Q: The target is the bacterial ribonuclease VapC: MARALLDINVVIALLDQGHVLHRTAFRWLEREQAHGWATCPITENGVVRIMAQPAYPNHQPAARVAERLSEACRHPSHAFWPEPISLLQDGLIRWERLLGPRQITDAYLLALAATHGGRFVTFDQRVGVDVVPAAGAANLCIIEAD

The starting minibinder is: KKVKITAKFLKSNEDELDPDFSFAEYFVEVETDKGPISFEASVLNIKGEPFLHISEEVKDKLEKMGVSPKEVLKKLQ

Computed backbone of the complex, before any changes:
């Protein structure tokens, strides 16, 4: 099993006990933690930015969300992945296969996971693996709800 | 079994300036042959994917009544 780049929605579910998939995400990570997990600049930004929204249930200030995420990232199973790729790079994304702009982040994260020899892990497959020429089925993992 | 789910919209976020996040809050009533339950629920839209946000107590009660959170979420869509 390759290291798991956790999608923004998975990290949020892990941090928020009221999230309907909190238990599902936590059990998944317990089973997979020996293979390690990862964050990257985009996923860390997304988690903090979304959970700090005033409308987010039981809202917390951005600094508090960042502190909680930072503490989770100190676990030895965590790795920070730099982003050595660019959406502007020829051949990174098959743009004609995207159904809309909301798929761009998932396509990018799948490409990043493939670049690091790992998996992009999320709750729902929003983009086909064939959108990223460098990716195969081994680079994507869907966490199934209980 | 017959399950009836109704919902009353309460509010949504007024400033939808973040394309990766929105929420809406509902008052939900679920009627089954095992009786009714009512509760407040939020639907969080994160990167275009909807997720239900409810307390663990409500999750447990819905499970005992044979009502999945997916059924509730579908009604709120």
């Amino acid at each position: 099993m390759a290291r798991a780049l956790l999608d923004i929605n998975v990290v949020i579910a892990l941090l928020d006990q009221g999230h309907v998939l909190h238990r599902t995400a936590f059990r998944w990570l317990e089973r997979e933690q020996a293979h390690g997990w990862a964050t990257c600049p985009i996923t860390e930004n997304g988690v903090v930015r979304i959970m700090a929204q005033p409308a987010y249930p039981n809202h917390q200030p951005a600094a508090r969300v960042a502190e909680r995420l930072s503490e989770a990232c100190r676990h030895p199973s965590h790795a920070f992945w730099p982003e050595p790729i660019s959406l502007l790079q020829d051949g990174l994304i098959r743009w004609e296969r995207l159904l809309g702009p909301r798929q761009i982040t998932d396509a990018y994260l799948l490409a990043l996971a493939a670049t690091h020899g790992g998996r992009f892990v999320t709750f729902d497959q929003r983009v086909g693996v064939d959108v990223v020429p460098a990716a195969g089925a081994a680079n994507l993992c869907i966490i199934e709800a209980d | 079994k017959k399950v009836k789910i109704t919902a009353k919209f309460l509010k949504s976020n007024e400033d939808e300036l973040d394309p990766d996040f929105s929420f809406a809050e509902y008052f939900v009533e679920v009627e089954t042959d095992k009786g009714p339950i009512s509760f407040e629920a939020s639907v969080l839209n994160i990167k275009g994917e909807p997720f239900l946000h409810i307390s663990e107590e409500v999750k447990d009660k819905l499970e005992k009544m044979g009502v999945s959170p997916k059924e509730v979420l579908k009604k709120l869509q």

A: Every structure and outcome here is a computed prediction, with no binding measured.

Q: What does the binder mutation P19I do?

A: It is predicted to be damaging. The binder's loop proline only grazes target R102, while isoleucine rests against it. The added contact doesn't explain the result, though the loop may depend on proline's rigidity.

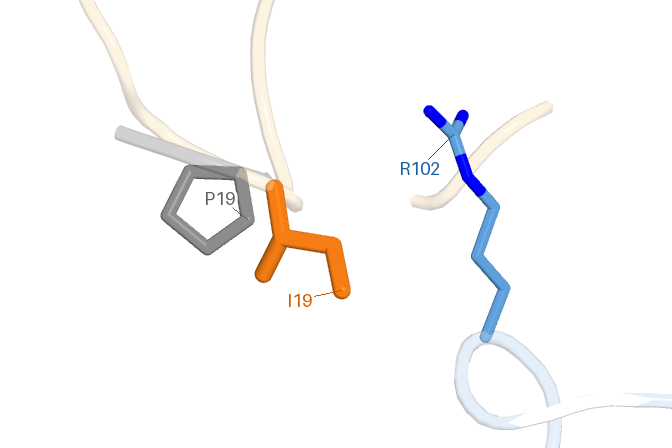
P19I beside target R102, with the old side chain gray, the new one orange and target residues blue. These views use one predicted model apiece and draw its polar contacts as dashes; only those that persist from model to model count as bonds in the text.

Q: What about D18S/F23Y?

A: The pair is predicted to be damaging. Binder D18, in the same loop, forms a salt bridge with target R49 and a hydrogen bond with target Q53, which serine hardly reaches. On strand 2, tyrosine meets target A55 as phenylalanine does. Losing the salt bridge is a plausible cause, but neither mutation is tested alone.

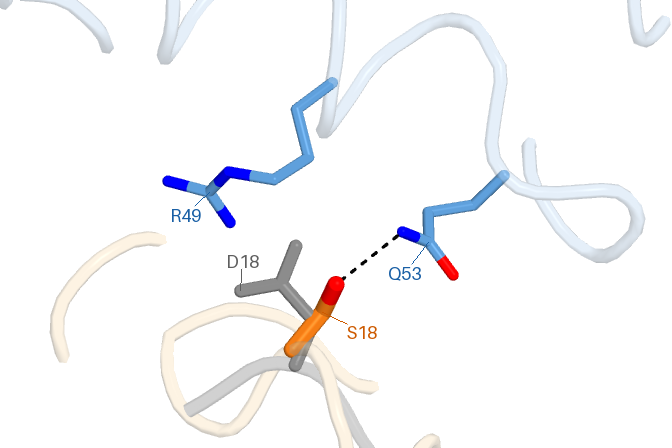
D18S with target R49 and Q53.

Q: How does D20Y/K47S fare?

A: This step is predicted to be severely damaging. It removes binder D20's salt bridge to target R49 and binder K47's salt bridges to target D7 and D106. The complex cannot be modelled reliably, so the new contacts are unknown and the blame cannot be divided.

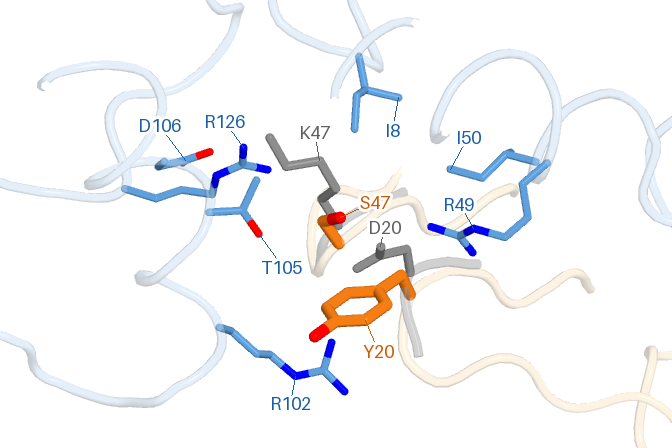
D20Y/K47S near target R49, I50, D106 and R126.

Q: And K47Y?

A: That mutation is predicted to be advantageous, and it becomes the running best. Tyrosine gives up the lysine's salt bridges but keeps the contact with target I8 and the backbone hydrogen bond to target R126. It also reaches target I50 and hydrogen-bonds to target R49, while binder I46 gains a backbone hydrogen bond to target N9. A ring with a polar tip seems to suit this partly hydrophobic site.

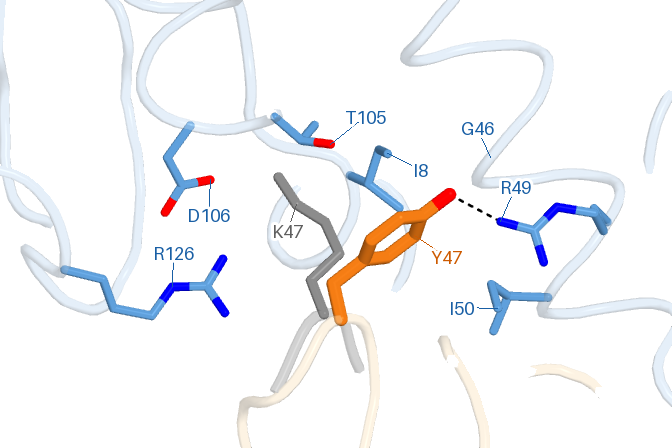
K47Y among target I8, R49, I50, D106 and R126.

Q: What happens with F23L/L52K?

A: Together they are predicted to be highly damaging. In the running best, binder F23 touches target A55, and binder L52 on strand 4 lies against target V20, with the two backbones hydrogen-bonded. The mutant gives no trustworthy arrangement. A charge beside that valine may be costly, but its effect is not isolated.

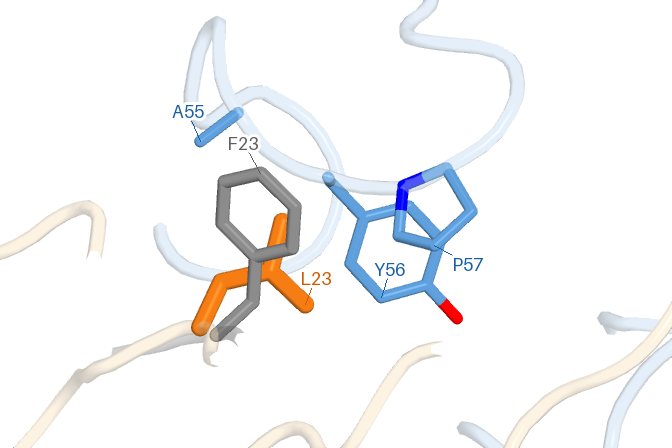
F23L near target A55, Y56 and P57.

Q: What comes of F21L?

A: Leucine here is predicted to be damaging. Binder F21, on strand 2, spans target I50, Q53, A55 and Y56, whereas leucine reaches only I50 and Q53. Nearby polar contacts rearrange, and binder D20 trades target R49 for R102. The broad ring probably fills this patch better.

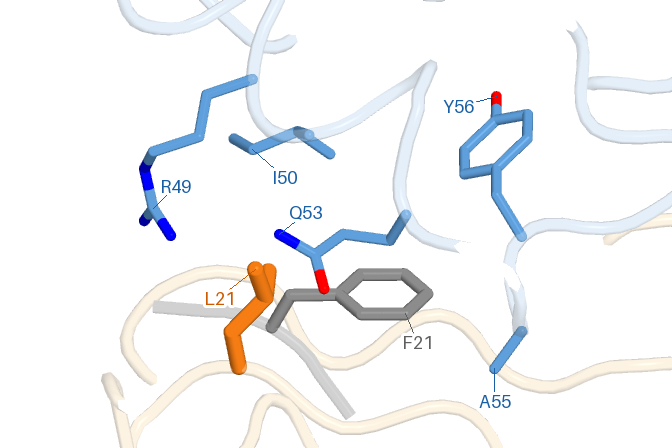
F21L against target I50, Q53, A55 and Y56.

Q: How about Y47E?

A: The mutation is predicted to be damaging. Glutamate gains a salt bridge with target R126, but loses the tyrosine's contacts with target R49 and I50 and sits near the negative target D7. Repulsion and lost packing likely outweigh the new bridge.

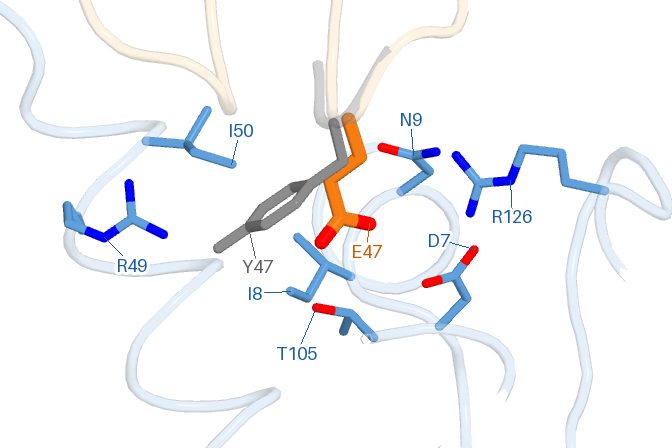
Y47E among target D7, R49, I50 and R126.

Q: What does P36S/K59I do?

A: This pair is predicted to be advantageous and joins K47Y in the running best. Binder position 36, on strand 3, has no lasting target contact either way. On helix 1, isoleucine drops the lysine's hydrogen bonds to the backbone of target Q17 and H19 but stays against target V20, and binder E56 settles against target R23. A hydrophobic neighbor may suit the valine, though P36S could contribute through the fold.

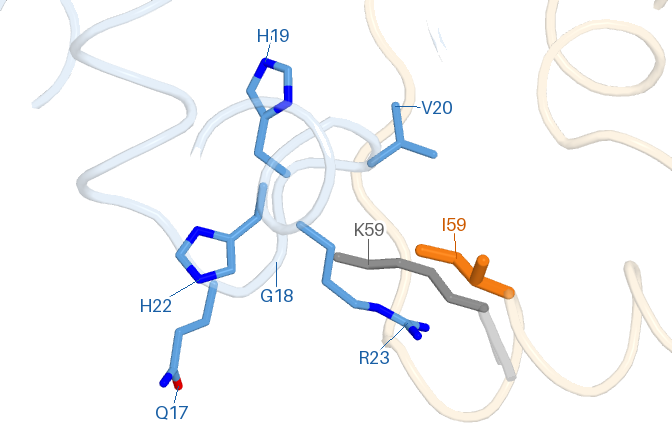
K59I near target Q17, H19, V20 and R23.

Q: And L44F/F51Y?

A: These are predicted to be strongly damaging. On strand 3, binder L44 contacts target Y56 and P57, while phenylalanine shifts to H19 and Y56. On strand 4, tyrosine keeps binder F51's contacts with target N9, H19, L21 and F123 and adds a hydrogen bond to N9. Both residues grow, so crowding is possible.

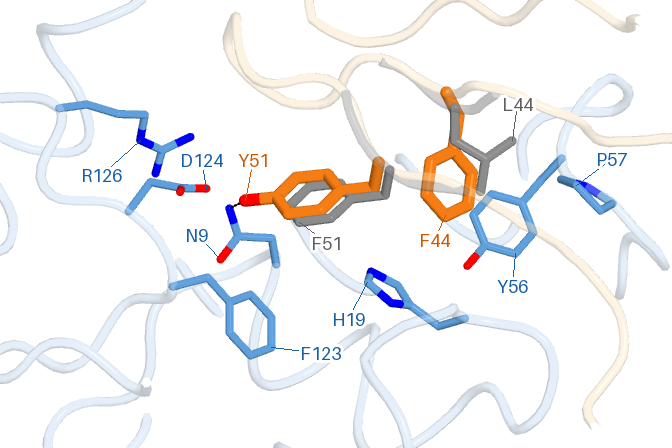
L44F/F51Y near target N9, H19, Y56, P57 and F123.

Q: Does I54L change anything?

A: It is predicted to be damaging. Either residue in this binder loop makes the same backbone hydrogen bond with target G18, so the contacts offer no explanation.

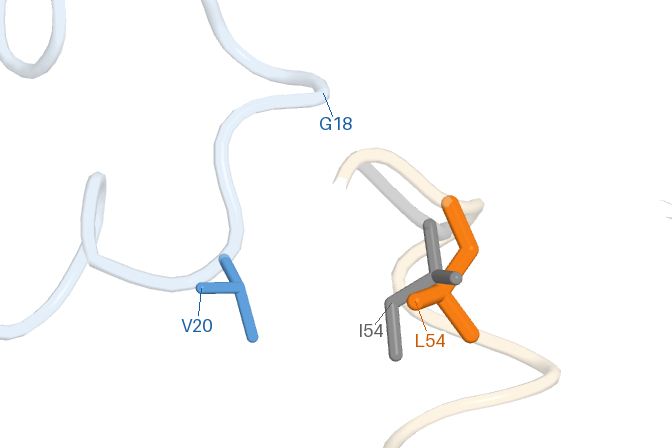
I54L beside target G18 and V20.

Q: What about F23A/S42T?

A: The combination is predicted to be advantageous, and both mutations enter the running best. Binder F23 by now touches target A55 and P57, and alanine retains only A55. Threonine on strand 3 picks up P57, where serine has no stable contact. The two may share this surface more comfortably, but neither can be credited alone.

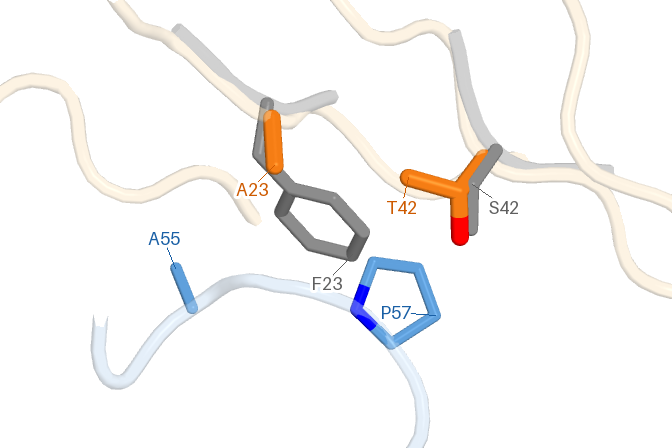
F23A/S42T with target A55 and P57.

Q: How does F21A/E49L fare?

A: It is predicted to be severely damaging. Of the patch beneath binder F21, alanine keeps only target I50. On strand 4, leucine removes binder E49's unfavorable charge near target D7 and D124, but loses its hydrogen bond to target N9 and lies against D124. The missing ring probably matters, given F21L, and E49L may add to the cost.

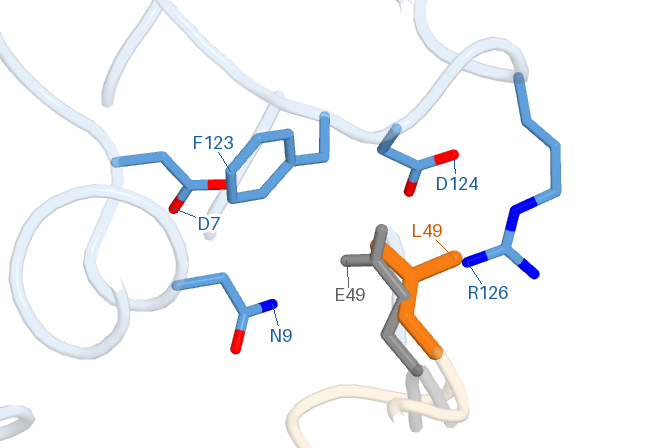
E49L near target D7, N9 and D124.

Q: What happens with F21L/G48R?

A: This step is predicted to be damaging. Leucine now reaches the same target residues as phenylalanine. Binder G48, a loop residue that brushes target R126, becomes an arginine pressed against the likewise positive target R102. Repulsion may contribute, but F21L already fares poorly alone.

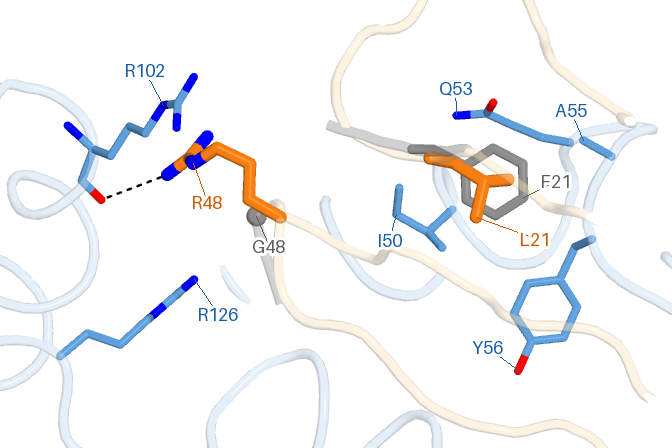
F21L/G48R near target I50, Y56, R102 and R126.

Q: And F21Y/T42E?

A: The pair is predicted to be very damaging. Tyrosine keeps the ring's contacts and hydrogen-bonds to the backbone of target A55, which binder A23 no longer touches. Glutamate still meets target P57. Added polarity on this largely nonpolar surface could be the problem, from either mutation.

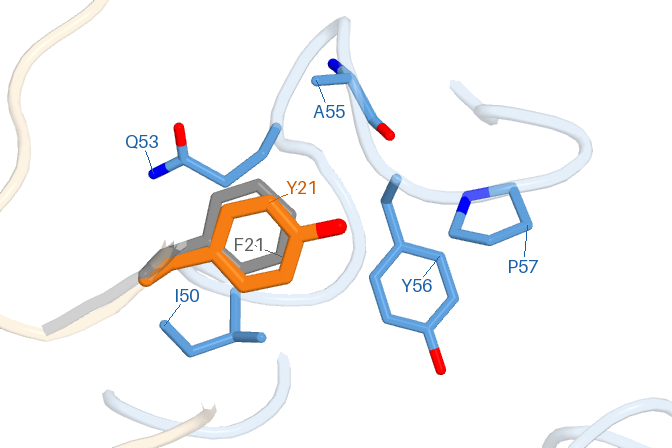
F21Y against target I50, Q53, A55 and Y56.

Q: What comes of F51Y/I54A?

A: They are predicted to be damaging. The tyrosine hydrogen-bonds to target N9 and D124, and alanine keeps the backbone bond to target G18. However, binder I46 loses its backbone bond to N9, and binder I59 leaves target V20. The new bonds apparently don't compensate, although F51Y is never tested alone.

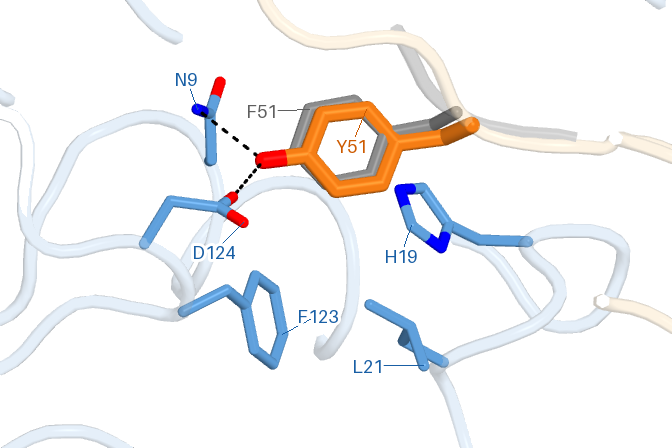
F51Y among target N9, H19, L21, F123 and D124.

Q: What does D20V do?

A: Valine is predicted to be damaging. It only skims target R49 and I50, so the aspartate's salt bridge to R49 disappears. Binder Y47 also loses contact with both, suggesting that D20 helps organize this region.

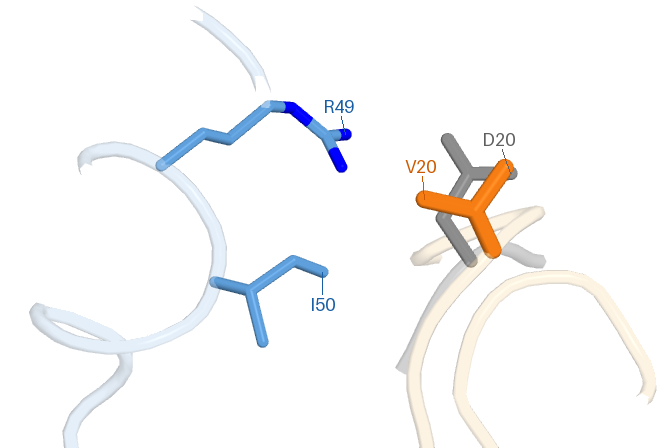
D20V beside target R49 and I50.

Q: How about K70E?

A: The charge reversal is predicted to be tolerated, with essentially no change, and is not carried forward. Binder K70, on helix 2, scarcely reaches target A145, and glutamate makes no lasting contact, so little seems to be at stake.

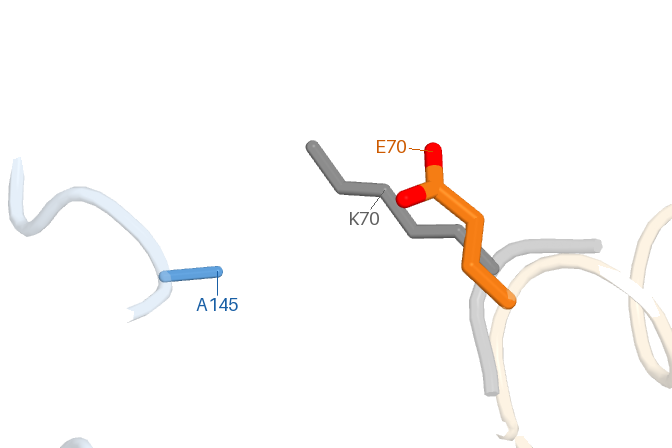
K70E near target A145.

Q: Which design is best overall?

A: The one carrying F23A/P36S/S42T/K47Y/K59I, which is predicted to be far better than the start and has a confidently modelled interface. Its sequence is: KKVKITAKFLKSNEDELDPDFSAAEYFVEVETDKGSISFEATVLNIYGEPFLHISEEVIDKLEKMGVSPKEVLKKLQ

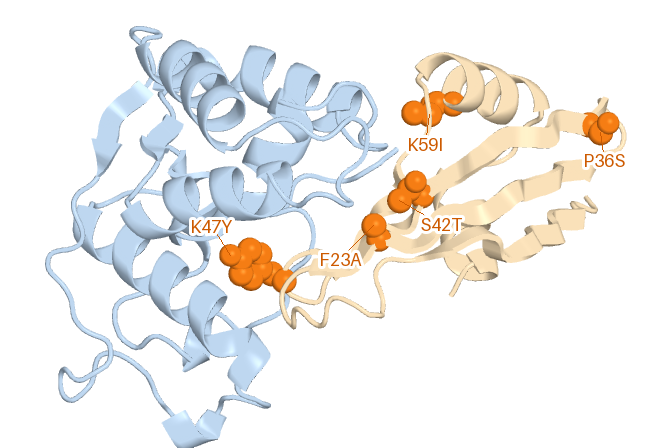
The final complex, with the target pale blue, the binder pale orange and side chains that differ from the start as orange spheres.

Q: What does this target want from a binder?

A: The predictions favor aromatic and hydrophobic contacts edged by acidic residues. The clearest preferences are binder F21 across target I50, Q53, A55 and Y56, binder Y47 reaching target I8, R49 and I50, binder D20 paired with target R49, and isoleucine at binder position 54.

Paired mutations give weaker support for binder D18 by target R49, F51 by target L21 and F123, hydrophobic L52 and I59 around target V20, and modestly sized A23, T42 and L44 along target A55 to P57. Binder I46, H53, E56 and D60 also carry contacts, the last two through salt bridges to target R23, but are never varied.

The predictions argue against shrinking binder F21, replacing P19, removing the acids facing target R49, or putting glutamate at position 47. An extra hydrogen bond or salt bridge is no guarantee of improvement, especially when it displaces existing packing.